Mutating a nanobody against an MpsC domain-containing protein

The surface covered by the binder comprised a charged helical face, a neighboring loop and strand, and the edge of another helical segment. It belonged to a Na+-translocating membrane potential-generating system MpsC domain-containing protein from Bacteria candidate phyla, and the binder was a nanobody (VHH). All structures and effects on binding described here were computed, and none was tested by experiment.

Target sequence: MMTKGQAEAKIGEIFVKYEKRDTGLGAAEVKAYFIKDAVYVRMKGVLTHQEKTLSETKDGRFEIKILRAKQLDISRGALVKEIEEALKAKVMSVHTDISGNTGDRVFVLVMDKIIDTGF

Starting nanobody: QVQLVQSGGGLVQAGGSLRLSCAASVRISNNYSMGWYRQAPGKQRELVADIFRYGITLYADSGKGRFTISRDNAKNTVYLQMNRLKPEDTAVYYCHAVRDGDDPDEAWGQGTQVTVSS

In silico complex, binder last:
Amino acid sequence: MMTKGQAEAKIGEIFVKYEKRDTGLGAAEVKAYFIKDAVYVRMKGVLTHQEKTLSETKDGRFEIKILRAKQLDISRGALVKEIEEALKAKVMSVHTDISGNTGDRVFVLVMDKIIDTGF
Amino acid sequence: QVQLVQSGGGLVQAGGSLRLSCAASVRISNNYSMGWYRQAPGKQRELVADIFRYGITLYADSGKGRFTISRDNAKNTVYLQMNRLKPEDTAVYYCHAVRDGDDPDEAWGQGTQVTVSS
């Protein structure tokens, strides 16, 4: 039987899987938390070398956000399906951003039910 | 640093199967993601499969549907089952272990030759 923390860690692994699939590197750290009907995920160290160079300017940081949005468009269906299967709940909305300044990528997934109980 | 010892390679006819094994010197169940990479002559080392510490798996397209990664935490061992082998699967296969976070560690196995004859 999984604890809440173990289930959260497994969800974090799904996000690292897709990050590694997209960039080959994954993330230096991932944390996932269940909070009522939401999943919060923070990944650290996700910028590629090229993105670190781009992050030195405002325009470059904007281009990073565009690239990551396009990557998400490609992988969203598969990522969401894997999350829904793992949590046995439907994803209602996905909210995400990446910081060129810190190399953090965050997600908030709003689910169709409370997921932080029953452990 | 974790030490990884591989076994199970060899020569096999196309269409055949092999199972690679990789035994770790320390407990891997809670701390390490494990994987298999391969390198053919003149090519870069490429991912074959990963298994993360909580059981999520990732497969490269080249072996998807034919290869299965698994781990036996009681034996501190990770396996790669390779079915329906093709000559293009010929390579040296390397086991890989990584632990991220506050106490990082990374190691590679010694490599094992897989040769698939037509």
């Amino acid at each position: 039987m999984m604890t809440k923390g173990q289930a959260e860690a497994k969800i974090g692994e799904i996000f690292v899987k897709y990050e590694k699939r997209d960039t080959g590197l994954g993330a230096a750290e991932v944390k996932a938390y269940f909070i009522k009907d939401a999943v919060y995920v923070r990944m650290k160290g996700v910028l590629t070398h090229q993105e670190k160079t781009l992050s030195e300017t405002k325009d470059g940081r904007f281009e990073i956000k565009i690239l990551r949005a396009k990557q998400l468009d490609i992988s969203r269906g598969a990522l969401v399906k894997e999350i829904e299967e793992a949590l046995k709940a439907k994803v209602m909305s996905v909210h995400t951003d990446i910081s060129g300044n810190t190399g953090d990528r965050v997600f908030v997934l709003v689910m169709d039910k409370i997921i932080d109980t029953g452990f | 640093q974790v030490q990884l010892v591989q076994s199970g390679g060899g020569l096999v006819q196309a269409g055949g199967s092999l199972r690679l094994s990789c035994a770790a010197s320390v407990r891997i169940s809670n701390n390490y993601s494990m994987g298999w990479y391969r390198q053919a002559p003149g090519k870069q080392r490429e991912l074959v499969a990963d298994i993360f510490r909580y059981g999520i798996t990732l497969y490269a397209d080249s072996g998807k549907g034919r290869f299965t990664i698994s781990r036996d935490n009681a034996k501190n061992t990770v396996y790669l089952q390779m079915n329906r082998l093709k000559p293009e699967d010929t390579a040296v296969y390397y086991c890989h272990a990584v632990r991220d976070g506050d106490d990082p560690d990374e190691a590679w196995g010694q490599g094992t030759q897989v040769t698939v004859s037509s």

Residues were numbered sequentially along each chain, without an antibody numbering scheme. In the starting model, binder CDR2 lay along the target helix from Q6 to K20, and binder Y37 and D50 made polar contacts with target K20. Each candidate was made from, and compared with, the best design at that point, called the template.

The first candidate carried L58D/D100Y. Binder L58, in CDR2, had rested against target K17 and K20, while D100, in CDR3, only grazed target A28. Our calculations indicated that the pair strongly favored complex formation. In a shifted pose, D58 formed a salt bridge with target R21, Y100 packed on target V16, and binder R53 gained a salt bridge with target E13. An acid beside basic residues and a ring on a nonpolar patch were both plausible gains, although their contributions could not be separated. This candidate became the template.

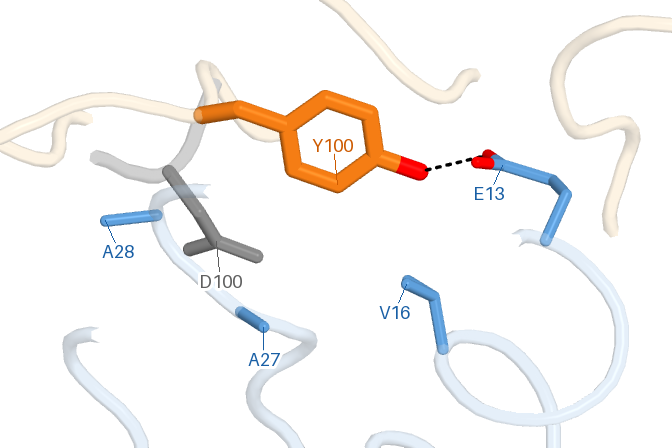
D100Y near target E13, V16, A27 and A28, with the old binder laid onto the new pose; old side chains are gray, new ones orange and target residues blue. Here and below, any dashes link polar atoms that lie close in one sampled model; the discussion ignores those that don't recur across predictions.

The next candidate combined Y54R/Y100D. Binder Y54, in CDR2, had lain across target A9, K10 and E13, and Y100 against V16. Swapping in these residues was predicted to leave a much weaker binder. No reliable pose emerged, possibly because two packing rings had given way to charged groups at once.

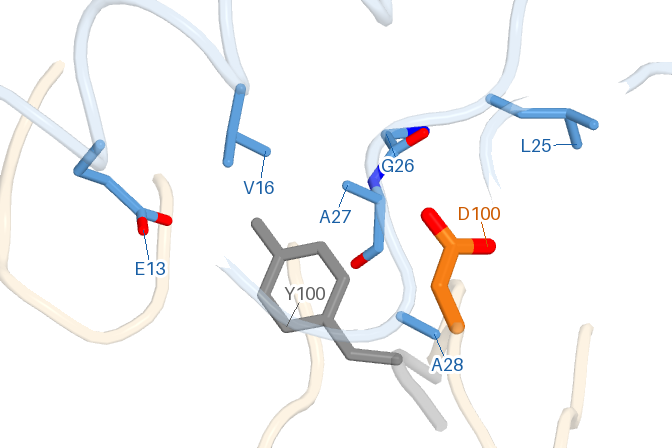
Y100D laid onto the earlier pose, near target V16 and L25 to A28.

R53Y replaced the CDR2 arginine that packed against target E13 and engaged it through both a salt bridge and a backbone hydrogen bond. In simulations, this variant was predicted to bind less favorably than the template. The pose moved, and Y53 kept only the backbone bond. A neutral ring could not pair with the glutamate's charge, which probably contributed.

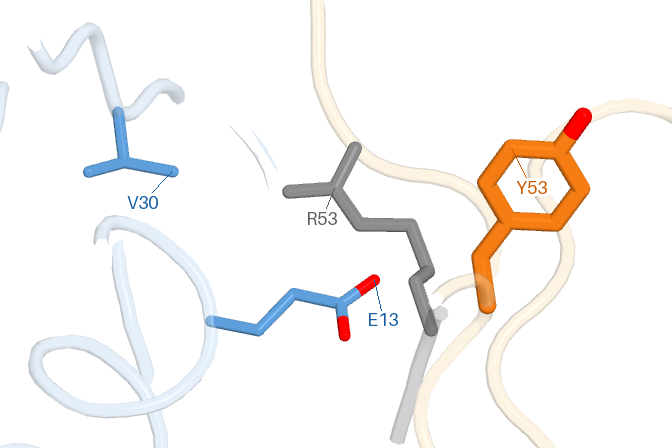
R53Y with target E13 and V30.

Y54G removed the binder side chain that covered target A9, K10 and E13. The calculations indicated that it strongly disfavored complex formation, and the binder could not be placed with confidence. As a lone mutation, it showed that the prediction depended on this tyrosine, presumably for its broad contact with the helix, although glycine may also have loosened the loop.

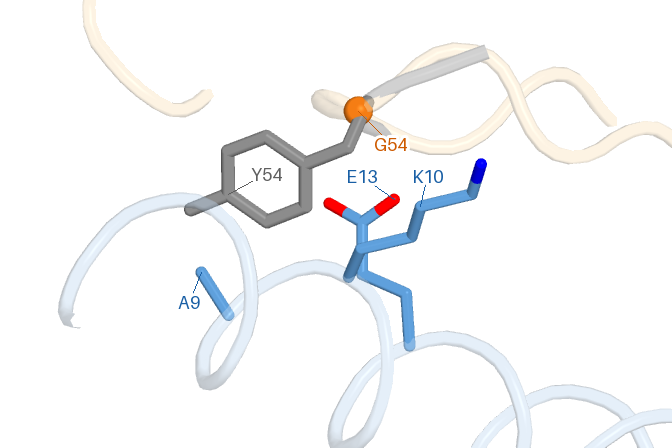
Y54G with target A9, K10 and E13.

Y54H/Y100D changed that same helix-covering tyrosine together with the one on target V16. The exchange was expected to weaken binding greatly, and again the model settled on no trustworthy arrangement. Histidine offered a smaller, more polar ring, but its effect could not be distinguished from that of the aspartate.

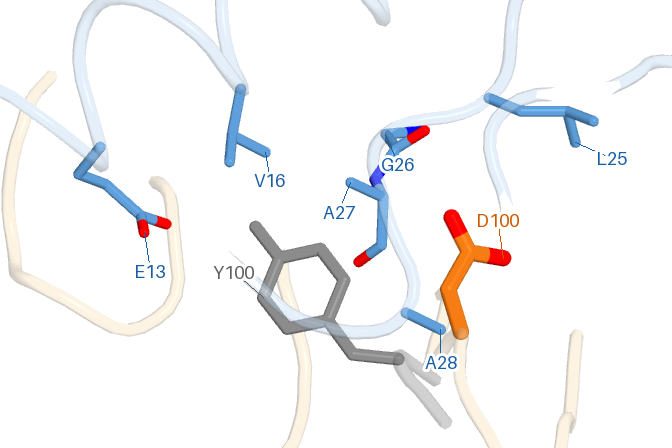
Y100D superposed on the earlier pose, beside target E13, V16 and L25 to A28.

Y54M/T57W altered the tyrosine over target A9, K10 and E13 and a CDR2 threonine whose backbone hydrogen-bonded to target K17. The simulated variant was predicted to bind far less favorably than the template and had no dependable pose. Flexible methionine may have replaced a flat ring poorly, or bulky tryptophan may have disturbed the loop.

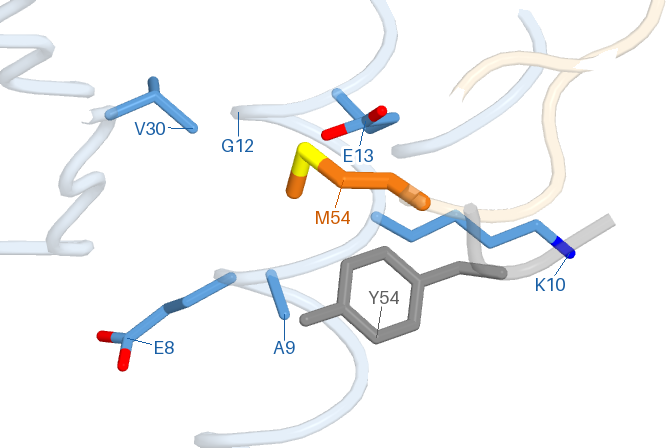
Y54M laid onto the earlier pose, near target A9, K10 and E13.

R53E/Y100I changed the binder's partners for target E13 and V16, respectively. By our calculations, the pair disfavored complex formation. I100 still packed on V16 and also reached target G26, whereas E53 retained only the backbone bond to E13. Placing an acid near an acid was the likelier cause, though the isoleucine was not examined alone.

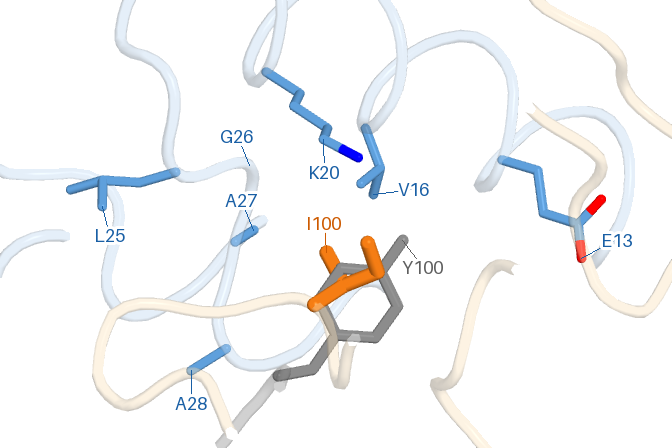
Y100I with target V16 and L25 to A28.

In F52T/V98I, the CDR2 phenylalanine had been in contact with target E13, V16, K17 and K20, while V98, in CDR3, scarcely reached K20. These mutations were predicted to leave a much weaker binder, for which no credible pose was found. Threonine was probably too small to cover the valine and the aliphatic stems of the charged residues, but V98I may have shared the responsibility.

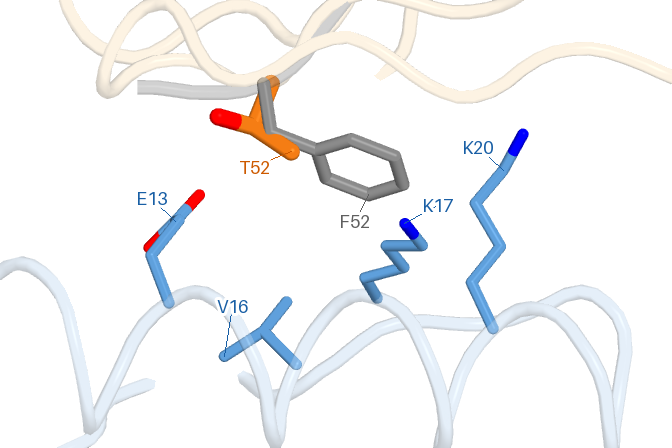
F52T laid onto the earlier pose, facing target E13, V16, K17 and K20.

D50F replaced the CDR2 aspartate that formed a salt bridge with target K20. In simulations, the variant's computed binding was far less favorable than the template's. F50 found no stable contact, the pose shifted, and binder R53 lost its salt bridge with target E13. The lysine appeared to need a countercharge here, which a hydrophobic ring could not supply.

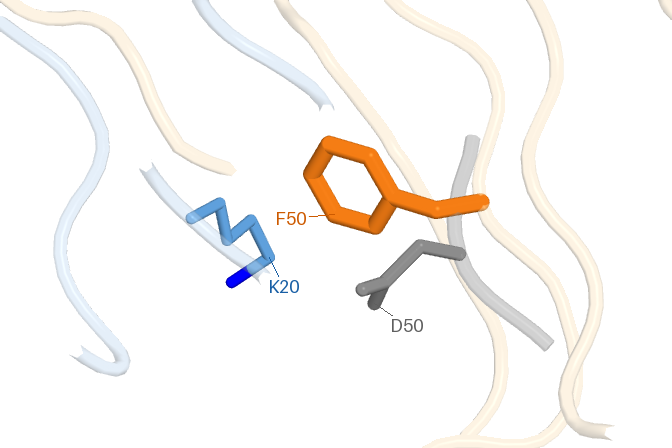
D50F with target K20.

I56V/D58N made two conservative changes in CDR2, where I56 had packed on target E13, I14 and K17, and D58 had touched K17 and paired with R21. Our calculations indicated that they disfavored complex formation. V56 still lay on the helix, but N58 offered R21 a neutral hydrogen bond, and the shifted pose lacked the salt bridge from binder R53 to target E13. Lost charge pairing seemed a better explanation than lost packing.

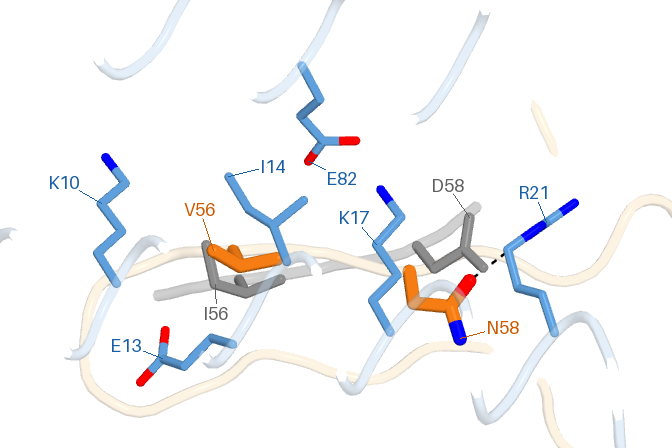
I56V/D58N with target K10, E13, I14, K17 and R21.

P104L/D105N changed two CDR3 residues that had no persistent contact with the target. Swapping them in was predicted to give a stronger binder. L104 packed on target H49, while N105 remained free of steady contacts. Binder G101 also gained a backbone hydrogen bond with target L25, and binder S33 engaged target K20. Leucine's reach, or the removal of proline's constraint or of a charge, may have helped CDR3 settle. Both mutations were carried forward in the new template.

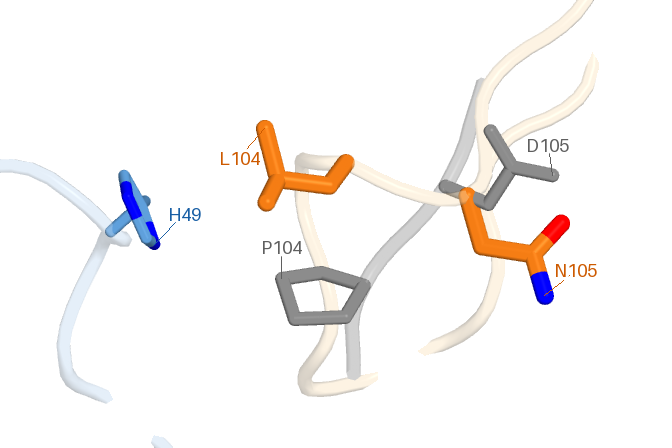
P104L/D105N near target H49, with the old binder laid onto the new pose.

S33G/L104H replaced the CDR1 serine that touched and hydrogen-bonded to target K20, and the leucine on target H49. The simulated variant was predicted to bind about as favorably as the template, which was retained. G33 made almost no contact with K20, whereas H104 both packed on H49 and hydrogen-bonded to it. A loss and a gain may have canceled, or neither may have mattered much.

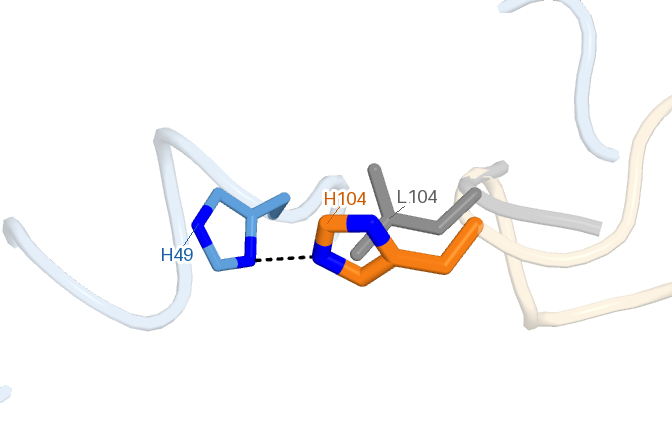
L104H with target H49.

I56L/Y100D changed the binder isoleucine on target E13 and K17 and the tyrosine on V16. The calculations indicated that this strongly disfavored complex formation. L56 touched only E13, and D100 left V16 and merely brushed target L25 to A28. Every candidate that restored this aspartate had fared badly, consistent with a preference for nonpolar packing, although each also carried another mutation.

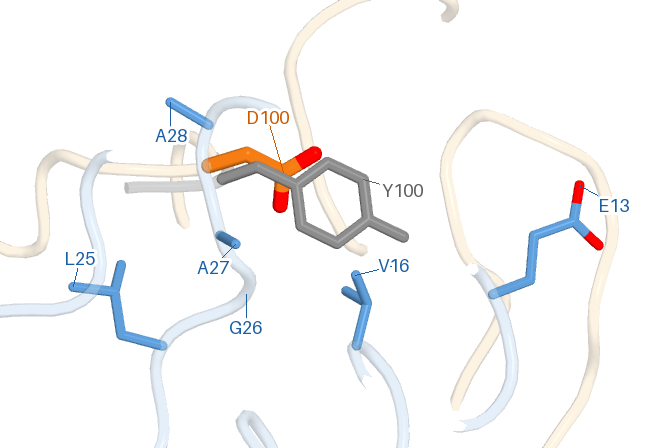
Y100D with target E13, V16 and L25 to A28.

R53K kept the positive charge of the binder residue paired with target E13. The substitution was predicted to leave a much weaker binder. K53 preserved the backbone bond but lost both the packing and the salt bridge, and new backbone bonds from binder residues 54 to 56 did not compensate. Since tyrosine and glutamate had lost the same contacts, the position seemed to need arginine's reach and flat guanidinium group as well as its charge.

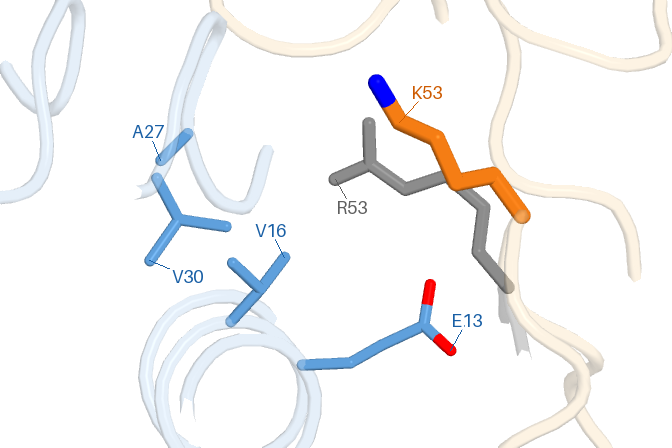
R53K with target E13, V16, A27 and V30.

V98Q replaced a CDR3 valine that by then packed on target K20. In simulations, the variant's computed binding was about as favorable as the template's, and the mutation was not kept. Q98 extended to target G24 and L25, and binder Y100 hydrogen-bonded to target E13, but binder F52 lost contact with target V16. The added contacts may simply have offset that loss.

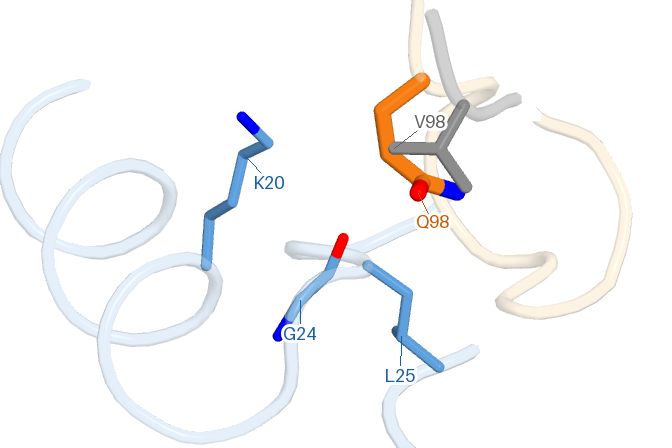
V98Q with target K20, G24 and L25.

S33Q lengthened the CDR1 side chain that packed on and hydrogen-bonded to target K20. Our calculations indicated that it favored complex formation. Q33 kept both interactions, and binder Y37 also hydrogen-bonded to the lysine. In CDR3, Y100 reached target G26, and the backbone bond of G101 moved from target L25 to G26. Because glycine had been tolerated alongside L104H, the gain may have come more from these surrounding adjustments than from the bond at position 33 itself. This candidate became the template.

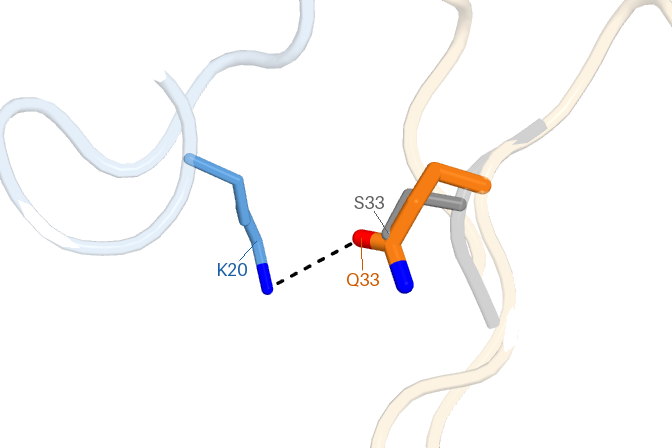
S33Q with target K20.

Y54M/D103S changed the tyrosine over target A9, K10 and E13 and a CDR3 aspartate that packed on target L25, T48 and H49 and hydrogen-bonded to the H49 backbone. The pair was expected to leave a much weaker binder. M54 made backbone bonds to K10 and E13 but packed only on E13, S103 touched only L25, and binder R53 lost its salt bridge. Both ends of the interface had thinned, so either mutation could have been responsible.

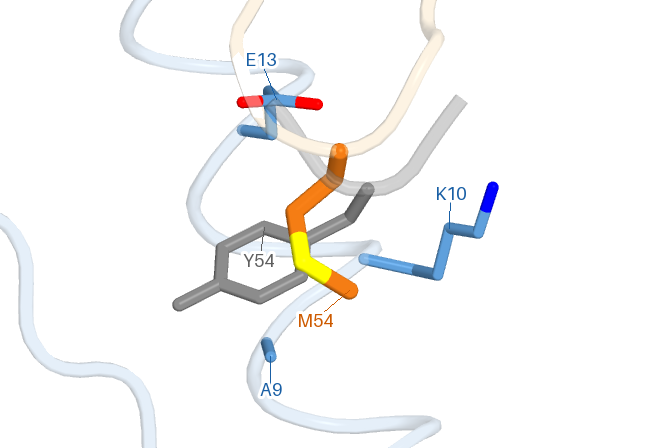
Y54M with target A9, K10 and E13.

D102R reversed the charge of a CDR3 residue that only skimmed target L25. The simulated variant was predicted to bind far less favorably than the template. R102 hardly reached target A28, but the pose shifted, binder Y100 left target V16 and G26, and the backbone bond of G101 moved to A28. The residue's own contacts did not explain the result; an altered loop shape or added positive charge near a basic surface might have.

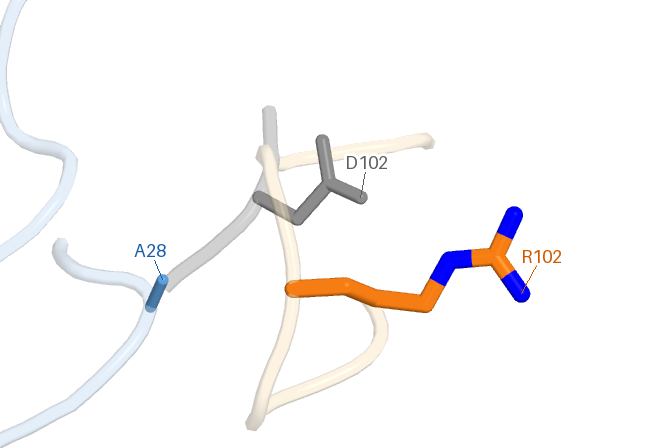
D102R near target A28, with the old binder laid onto the new pose.

The best design overall was the template obtained with S33Q, which carried S33Q/L58D/D100Y/P104L/D105N. It was predicted to bind far more favorably than the starting nanobody, with a confidently modeled interface.

Final nanobody: QVQLVQSGGGLVQAGGSLRLSCAASVRISNNYQMGWYRQAPGKQRELVADIFRYGITDYADSGKGRFTISRDNAKNTVYLQMNRLKPEDTAVYYCHAVRYGDDLNEAWGQGTQVTVSS

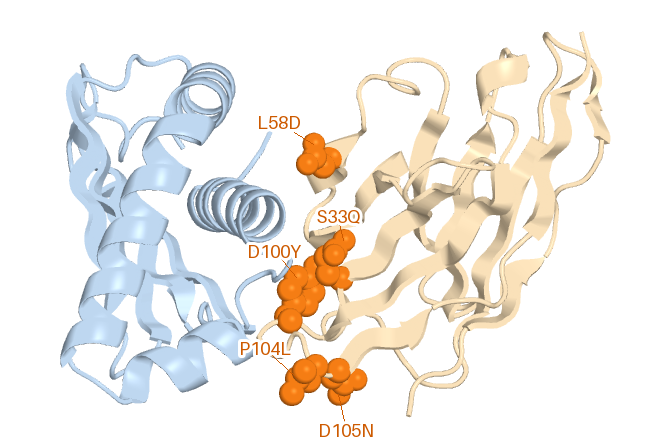
The final complex, with the target pale blue, the binder pale orange and side chains differing from the start as orange spheres.

Taken together, the predictions favored a binder that matched the charges of the target helix and covered its nonpolar parts. On the binder, this meant arginine at 53 for target E13, aspartate at 50 with glutamine at 33 and tyrosine at 37 for target K20, and aspartate at 58 for target K17 and R21. Packing was best supplied by tyrosine at 54 over target A9, K10 and E13, phenylalanine at 52 and isoleucine at 56 along the helix, and a large uncharged side chain at 100 on target V16. Binder D103 and L104 extended the interface to target H49. The support was clearest at positions 33, 50, 53, 54 and 102, which were mutated singly, while position 98 tolerated glutamine. The predictions argued against shrinking the aromatic side chains, breaking the salt bridges, treating lysine as equivalent to arginine at 53, and reversing the charge at 102, despite its minimal contact with the target.